# Editing a minibinder against a bacterial ATP-cone protein

The target is a bacterial ATP-cone domain-containing protein.

Target sequence: MAINRIIYVRKTDGREERFEARKVFRTCLRAGAKKEEAKKIVSEVIRRIYDGIPTREILKMVLKKLEGISPSIANIYNLKEAMISLGPSGFVFEEFMTQLLLDYDFKTKHHIFISGHCVKHEIDIIADERSGKKRVFMIECKYHNISGIYCGIKEALYTWARFEDCQNFFDAAWLITNTKFSEEVIRYAQCKNMRLLGWRHGEEACLENLIEEQKFYPITILRNLDESTRDKLFEKNIILCKDLIKYDFYSLSRLCGIKKDKAENLIKQANDILI

Starting binder: MRKKLSEEEVERKAEEQFQLLMKRAKEKGIKVGPDLQERAREMWREAFRATTNQGYGREIIRFPVSIGPEDLSEEDQQKILDILQEQFWEEIKK

Here is the predicted structure of the unmutated complex.
Amino acid sequence: MAINRIIYVRKTDGREERFEARKVFRTCLRAGAKKEEAKKIVSEVIRRIYDGIPTREILKMVLKKLEGISPSIANIYNLKEAMISLGPSGFVFEEFMTQLLLDYDFKTKHHIFISGHCVKHEIDIIADERSGKKRVFMIECKYHNISGIYCGIKEALYTWARFEDCQNFFDAAWLITNTKFSEEVIRYAQCKNMRLLGWRHGEEACLENLIEEQKFYPITILRNLDESTRDKLFEKNIILCKDLIKYDFYSLSRLCGIKKDKAENLIKQANDILI
Amino acid sequence: MRKKLSEEEVERKAEEQFQLLMKRAKEKGIKVGPDLQERAREMWREAFRATTNQGYGREIIRFPVSIGPEDLSEEDQQKILDILQEQFWEEIKK
């Protein structure tokens, strides 16, 4: 019967969360696995999980199965981890969001200084809606480089206080993270009419949906991408797989100072993911 | 209830702010091309038309933050925005 129906998994930060087979199933489908393949994978995971299993172990199981089907599907499944790997600082995530929002009918600028009523503020992203209400958003990005970390109430309060000081310039505040929001943040944002976008939280679509809909995959989704090579690509503003495929391996090798065989492999992987 | 400025007043005030921008940009060595000149006038007209009563019963001029497409470097764009924001706060003090 339901001996294993309620299993708690251990997140990286030590928190426990109920295992949800539906999340594994949906993520497999979004990565490109067929329905029957996704069912088989979920069945295998259910047979092998136990109370207190680390989420990293579940990920390993799923990726191994997906890799046997297709390496590109395994890469796409790991999108969440790719978004955690954008770097130790939030700068690349801010650039990523600036570019992503352009595909969703916004005009964006980043790192603009606004003289508020009381003090000067550096705004992470300013986003102008091109249609509809044509609101101007003050966007605060909160990047986490560790899985399982939540955006907490301090970030929401900080964002709101900055927005209040800048109300002459913006119609609304928008807090964006590559991870999740605490329940308090969600309630506070609802109360203040502050917009939120998180990994699986959003108005009409969450960040995961927005990325997958446009195939807006960062280069950190690619296999065998070490930090040195990643940083060389980021220095040249090559953040997305779709940016990477604009180069041949020879030109990429010259531009970024990476070995030709590595450049060729990365471009091949990027092309395979974008199909 | 907020009293709107007449279109004549909007135009006059916007032109004053535009001329001040041109003077200050010239002092900083920044050339403001024809497209940005037109957008600057439009920004000030929009700001003076869109006066709202925000901030607890006080009149607040809503000022746009976007200067649109331009041929300026990011550094020069920020300098122009700094000038515009300085002018905005000066106008509020009147």
């Amino acid at each position: 019967m339901a001996i294993n129906r309620i299993i708690y998994v251990r997140k990286t930060d030590g928190r426990e969360e109920r295992f949800e087979a539906r999340k594994v199933f949906r993520t497999c489908l979004r990565a490109g696995a067929k329905k029957e393949e996704a069912k088989k994978i979920v069945s295998e995971v259910i047979r092998r999980i136990y109370d207190g299993i680390p989420t990293r172990e579940i990920l390993k199981m799923v990726l191994k199965k997906l890799e046997g089907i297709s390496p590109s599907i395994a890469n796409i499944y790991n999108l969440k981890e790719a978004m955690i790997s954008l770097g130790p600082s939030g700068f690349v995530f801010e650039e990523f969001m600036t570019q992503l929002l352009l595909d969703y009918d916004f005009k964006t600028k980043h790192h603009i200084f606004i003289s508020g009523h009381c003090v000067k503020h550096e705004i992470d992203i300013i986003a102008d809606e091109r249609s509809g209400k044509k609101r101007v958003f003050m966007i605060e990005c909160k990047y986490h480089n560790i899985s399982g970390i939540y955006c907490g109430i301090k970030e929401a309060l900080y964002t709101w206080a900055r927005f209040e000081d800048c109300q002459n310039f913006f119609d609304a505040a928008w807090l964006i993270t590559n991870t999740k929001f605490s329940e308090e943040v969600i309630r506070y944002a609802q109360c203040k009419n502050m917009r939120l976008l998180g990994w699986r939280h959003g108005e009409e679509a969450c960040l995961e949906n927005l990325i997958e809909e446009q195939k807006f995959y960062p280069i950190t989704i690619l296999r065998n991408l070490d930090e040195s090579t990643r940083d060389k690509l980021f220095e040249k503003n090559i953040i997305l797989c779709k940016d990477l495929i604009k180069y041949d391996f020879y030109s990429l090798s010259r531009l970024c100072g990476i070995k030709k065989d590595k450049a060729e492999n990365l471009i091949k992987q990027a092309n395979d993911i974008l199909i | 209830m907020r009293k709107k400025l007449s279109e004549e007043e909007v135009e006059r005030k916007a032109e004053e702010q535009f001329q001040l921008l041109m003077k200050r940009a010239k002092e900083k060595g920044i050339k403001v091309g024809p497209d940005l000149q037109e957008r600057a006038r439009e920004m000030w007209r929009e700001a003076f038309r869109a006066t709202t009563n925000q901030g607890y019963g006080r009149e607040i001029i809503r000022f746009p933050v976007s200067i649109g497409p331009e041929d300026l470097s990011e550094e020069d764009q920020q300098k122009i925005l700094d000038i515009l924001q300085e002018q905005f706060w000066e106008e509020i003090k009147k």

Every structure and binding effect described here is a computed prediction, and none is an experimental measurement.

## Helix 3 beside target D171

The first candidate, R62→E, is expected to reduce affinity sharply. Binder R62, on helix 3, forms a salt bridge with target D171, rests against N168 and hydrogen-bonds to the backbones of N168 and F170. Glutamate would put a negative charge beside an aspartate, which may be why no reliable complex emerges. The starting sequence remains the working design.

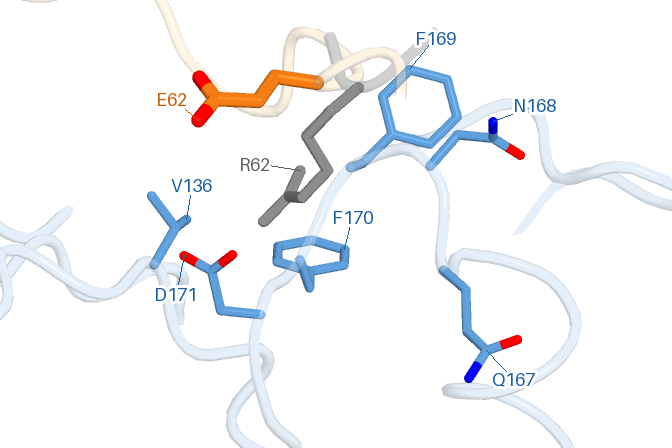
R62→E overlaid on the earlier pose, with the old side chain gray, the new one orange, and target residues including N168 and D171 blue. These views use one predicted model apiece and draw its polar contacts as dashes; only those that persist from model to model count as bonds in the text.

R62→M/E70→D/L81→A scores below the working design. Methionine keeps much of arginine's length but cannot make its salt bridge. Binder E70, in a loop, has no lasting target contact, and L81 on helix 4 only grazes target I112. The candidate's placement is uncertain, and no single edit can be blamed.

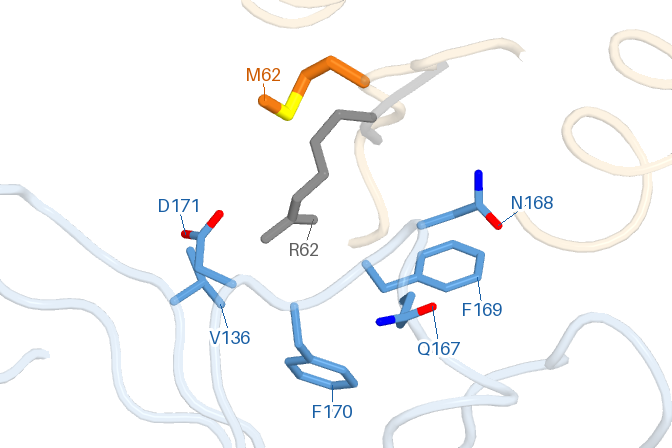
R62→M overlaid on the earlier pose near target N168, F170 and D171.

## Helix 4 along target residues 112–117

Y56→A/Q85→N/F88→E is predicted to weaken binding greatly. Of these binder residues, only Q85 steadily engages the target, lying against I114 and F169 and hydrogen-bonding to the S115 backbone. Asparagine is one carbon shorter and may not reach. Removing two aromatic rings could also disturb the binder's fold, and there is no dependable pose to settle the matter.

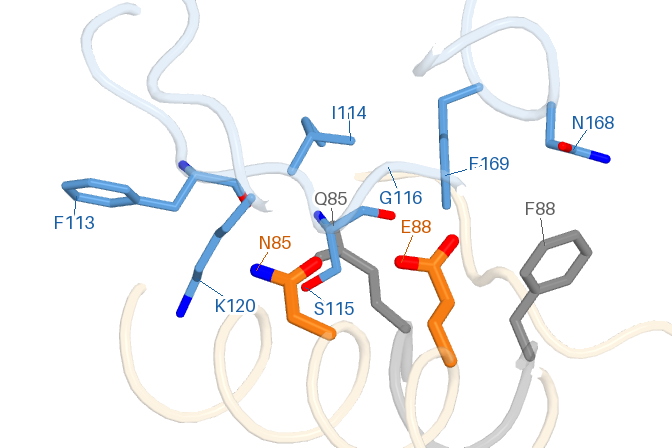
Q85→N/F88→E superimposed on the earlier pose beside target I114, S115 and F169.

On its own, L81→N scores far below the working design. The leucine's light touch on target I112 hardly explains why the candidate has no convincing pose. One possibility is that asparagine, which is polar and a poor helix former, unsettles helix 4.

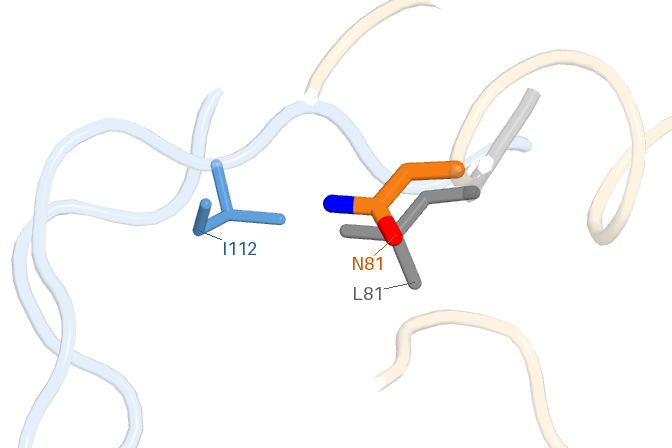
L81→N placed on the earlier pose next to target I112.

With W44→Y/R62→S/W89→Y, predicted binding diminishes steeply. Binder W89 hydrogen-bonds to the target's S115 backbone and covers G116, H117 and F169, while W44 on helix 2 has no stable target contact. Tyrosine offers a smaller ring and a differently placed donor, and serine cannot keep the R62 salt bridge. Any of these edits could contribute, as the complex is not reliably modelled.

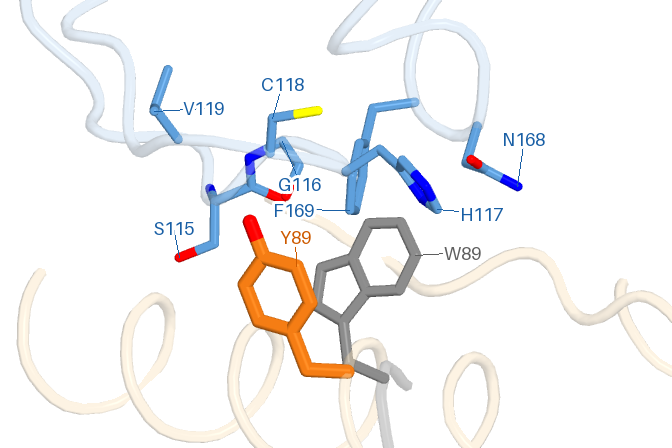
W89→Y overlaid on the earlier pose among target S115, G116, H117 and F169.

L84→M is predicted to boost binding greatly, and it enters the working design. Neither side chain makes steady contact with the target, so the effect appears indirect: flexible methionine may let the helices settle differently. Elsewhere, binder Y56 now meets target W160, binder I60 meets target Q167, and binder V65 gains a backbone hydrogen bond with target F169.

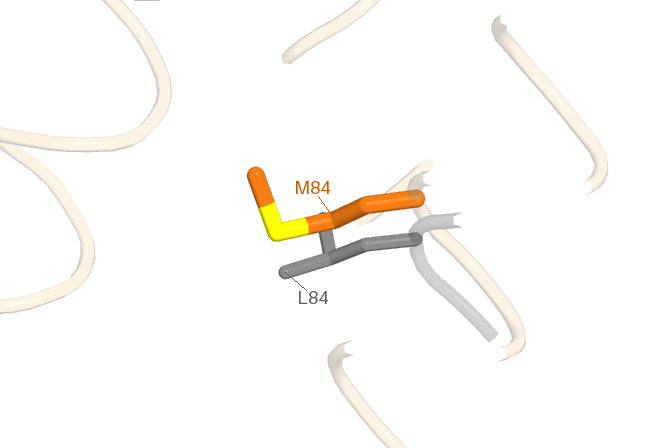
L84→M, with no target residue near enough to draw.

## Helix 3 at the target's 167–171 loop

R62→S, made alone, is expected to reduce affinity substantially. In the working design, the arginine's one remaining interaction is the salt bridge to target D171. Short, neutral serine cannot reproduce it, and the lack of a credible pose suggests that nothing in this sequence compensates.

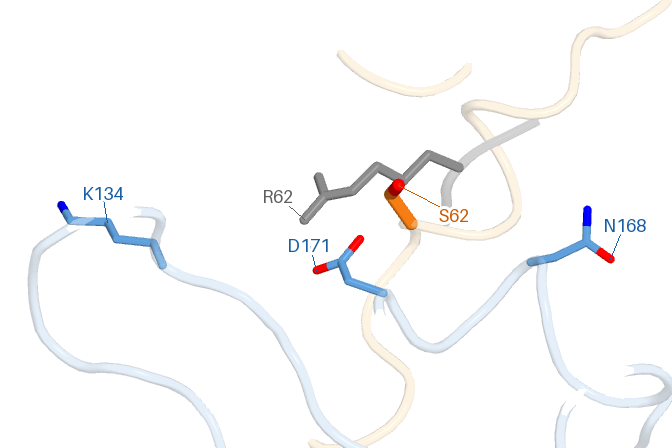
R62→S laid over the earlier pose near target K134, N168 and D171.

The candidate F63→M scores far below the working design. Binder F63 shares a backbone hydrogen bond with target N168 and leans on target F169. Methionine retains the backbone groups, but its flexible side chain may be a poor substitute for a flat ring against another ring. Its bound position remains unresolved.

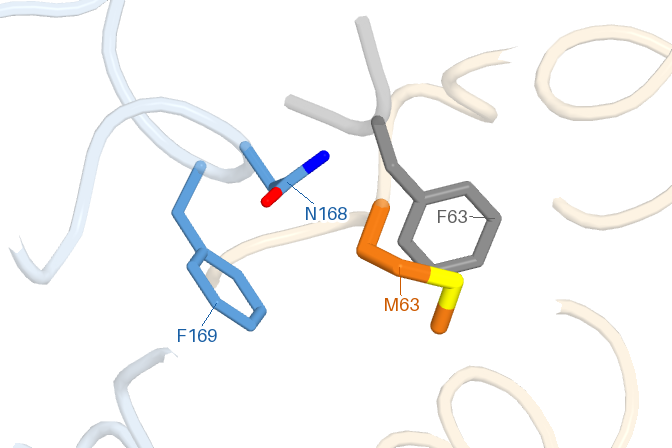
F63→M beside target N168 and F169.

## The acidic residues of helix 4

D82→N is predicted to weaken binding. Both aspartate and asparagine merely brush target F113, so the contacts do not explain the cost of removing this charge.

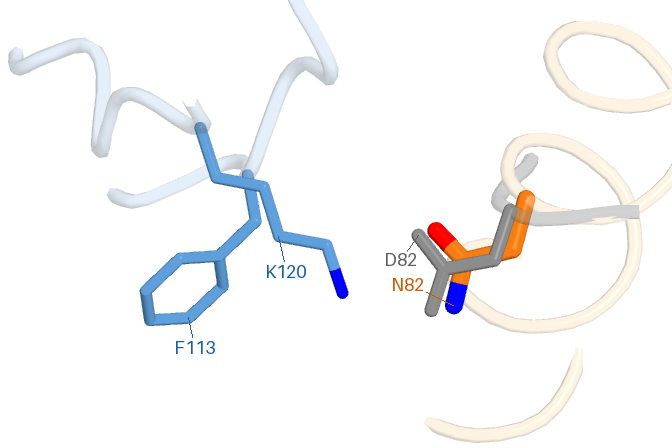
D82→N near target F113 and K120.

E86→S is expected to enhance affinity greatly and joins L84→M in the working design. Position 86 has no persistent target contact before or after, but the binder shifts. Its Q54 now lies against target N168 and hydrogen-bonds to the F170 backbone, and its R58 reaches target V136. Binder Y56 leaves target W160, and binder I60 leaves target Q167 and N168. The gain plausibly comes from this reseating of helix 3, though how serine brings it about is unclear.

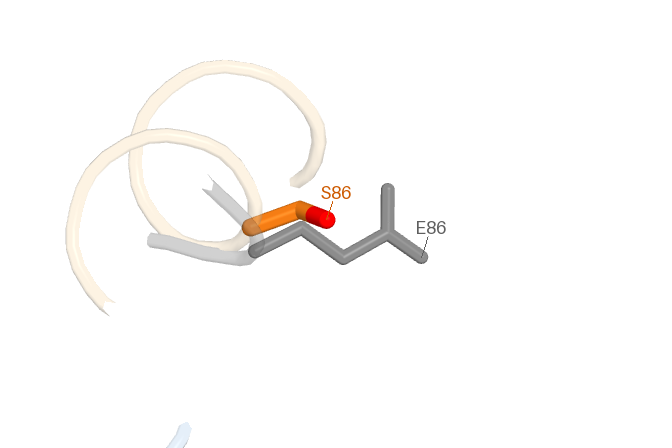
E86→S, with no target residue within drawing distance.

## Helix 3 across the target's strands

N53→H/Q54→S/R58→N scores far below the new working design. Binder Q54 and R58 both engage target D171, through a hydrogen bond and a salt bridge respectively, while binder N53 just skims target N168. None of the replacements holds a steady contact, perhaps because serine and asparagine are too short. The pose moves too: binder Y56 returns to target W160, but binder I61 loses target I126 and F169, and binder R62 no longer rests on target D128.

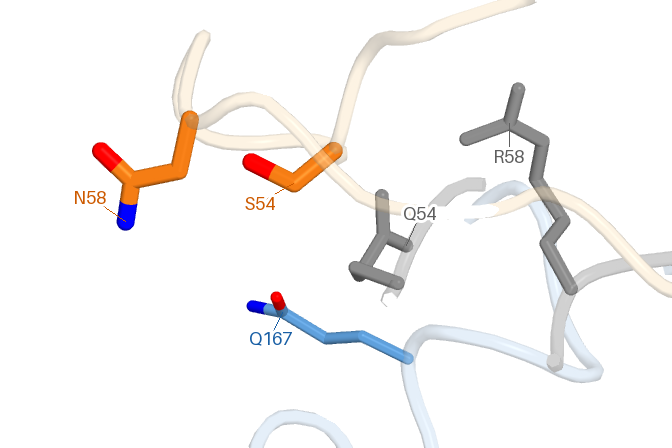
Q54→S/R58→N near target Q167, with the old binder laid onto the new pose.

Tried in the shifted working design, R62→S is again predicted to diminish binding severely. The arginine now has different target partners, forming a salt bridge with D128, lying along D128 and V136, and hydrogen-bonding to the K134 backbone. Serine probably cannot span these sites, and no trustworthy pose results.

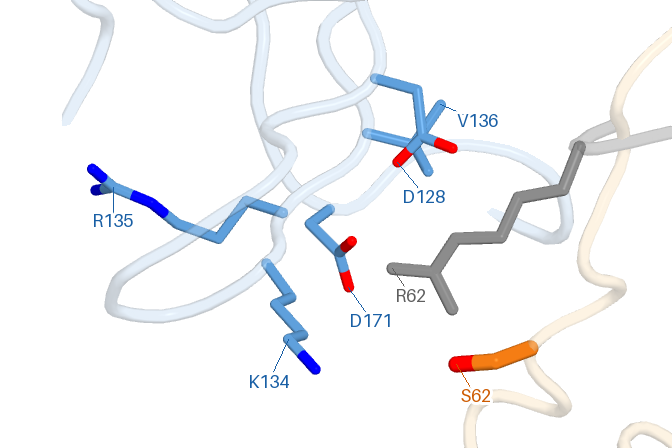
R62→S superimposed on the earlier pose near target D128, K134 and V136.

For R58→Y, the prediction is much weaker binding. Arginine lays its chain against target V136 while its charged tip pairs with target D171. Tyrosine offers nonpolar surface but is rigid and uncharged, which may explain why the candidate cannot be placed with confidence.

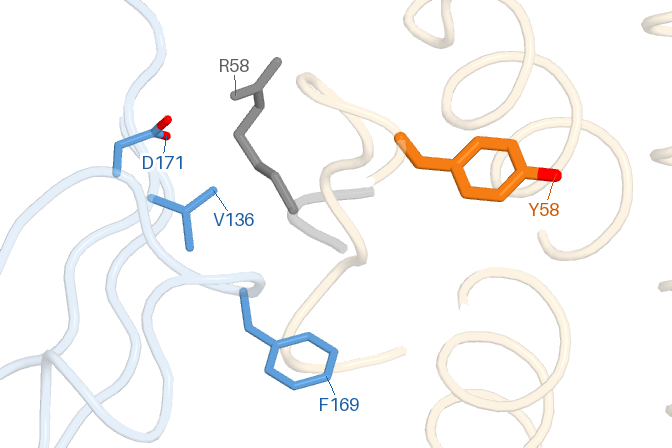
R58→Y overlaid on the earlier pose beside target V136, F169 and D171.

I61→A/R62→E/F88→I is expected to reduce affinity heavily. Binder I61 fits against a hydrophobic target patch of I114, I126 and F169, and binder F88 now touches target N168 and F169. The edits shrink both side chains and bring a negative charge toward target D128. Each is a plausible liability, but their effects cannot be separated and the bound arrangement is uncertain.

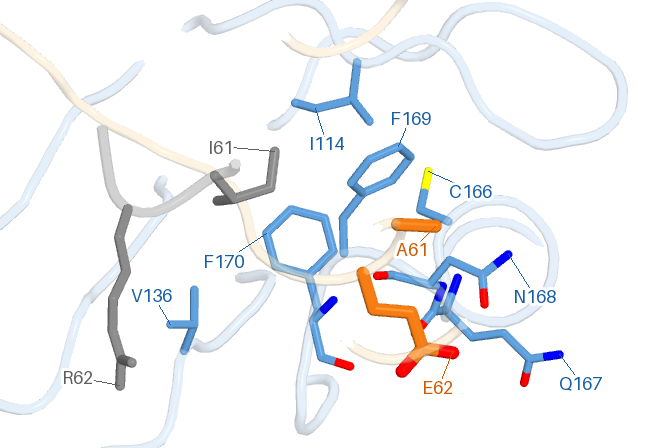
I61→A/R62→E placed on the earlier pose near target I114, V136 and F169.

R62→S/P64→F/K79→A is predicted to strengthen binding, and all three edits pass into the working design. Where proline scarcely reaches target K109, F64 presses against both K109 and I112, whose aliphatic surfaces suit an aromatic ring. Binder S62 hydrogen-bonds to target D128 in place of the salt bridge, and position 79 has no steady contact either way.

Nearby, binder R58 trades target V136 for a hydrogen bond to the K134 backbone, binder I61 moves from target I126 to V136, and binder V65 gains target D128. Neighbors thus take over several former partners of R62. Since R62→S alone scores far lower, the accompanying edits apparently make serine acceptable. F64 is the more obvious contributor, but no candidate isolates it.

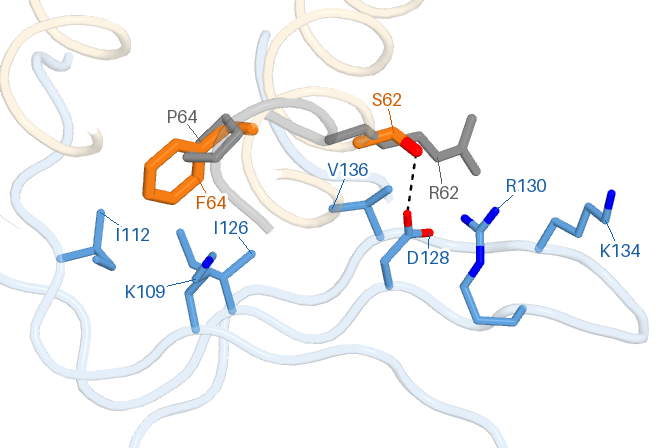
R62→S/P64→F among target K109, I112, D128 and K134.

I61→P scores far below the working design. The isoleucine sits against target V136 and F169. Proline has less reach and lacks the amide hydrogen used in helical bonding, so it may both loosen that packing and distort helix 3. No reliable pose is available to confirm this.

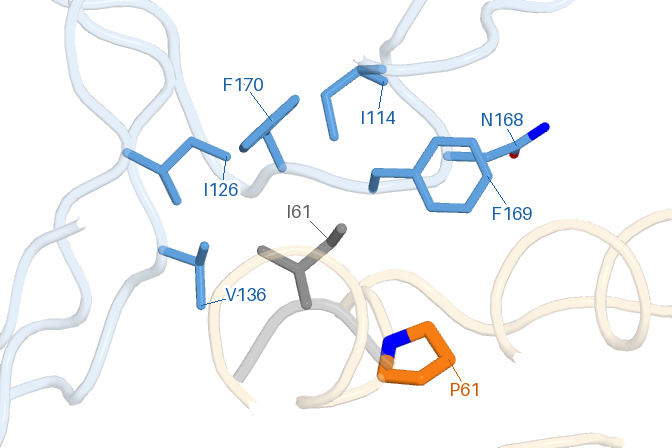
I61→P overlaid on the earlier pose near target I126, V136 and F169.

## The whole interface

The best design overall carries R62→S/P64→F/K79→A/L84→M/E86→S. It scores far above the start, and its interface is predicted with confidence.

Final binder: MRKKLSEEEVERKAEEQFQLLMKRAKEKGIKVGPDLQERAREMWREAFRATTNQGYGREIISFFVSIGPEDLSEEDQQAILDIMQSQFWEEIKK

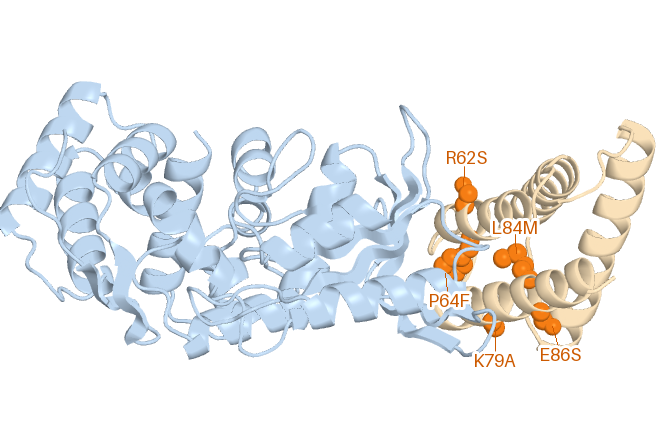
The final complex, with the target pale blue, the binder pale orange, and side chains that differ from the start as orange spheres.

The predictions favor a binder that surrounds target F169 and adds polar contacts on either side. On helix 3, that means long polar side chains at Q54 and R58 to reach target D171, a hydrophobic I61 against target V136 and F169, and a ring at position 64 against target K109 and I112. Binder V65 supplies compact nonpolar packing on the target's strands. Position 62 favors a hydrogen-bond donor facing target D128: arginine, or serine when accompanied by P64→F/K79→A.

On helix 4, the modelled interface uses glutamines Q77, Q78 and Q85 to hydrogen-bond with target K109 and the F113 and S115 backbones, respectively, while aromatic F88 and W89 meet target F169. These roles rest on contacts, since none of those positions is edited alone. Binder M84 and S86 are strongly favored despite making no steady target contact.

The predictions disfavor glutamate at binder position 62, serine there as a lone edit, proline at 61, tyrosine at 58, methionine at 63, and asparagine at 81 or 82. Even residues that hardly touch this target deserve care.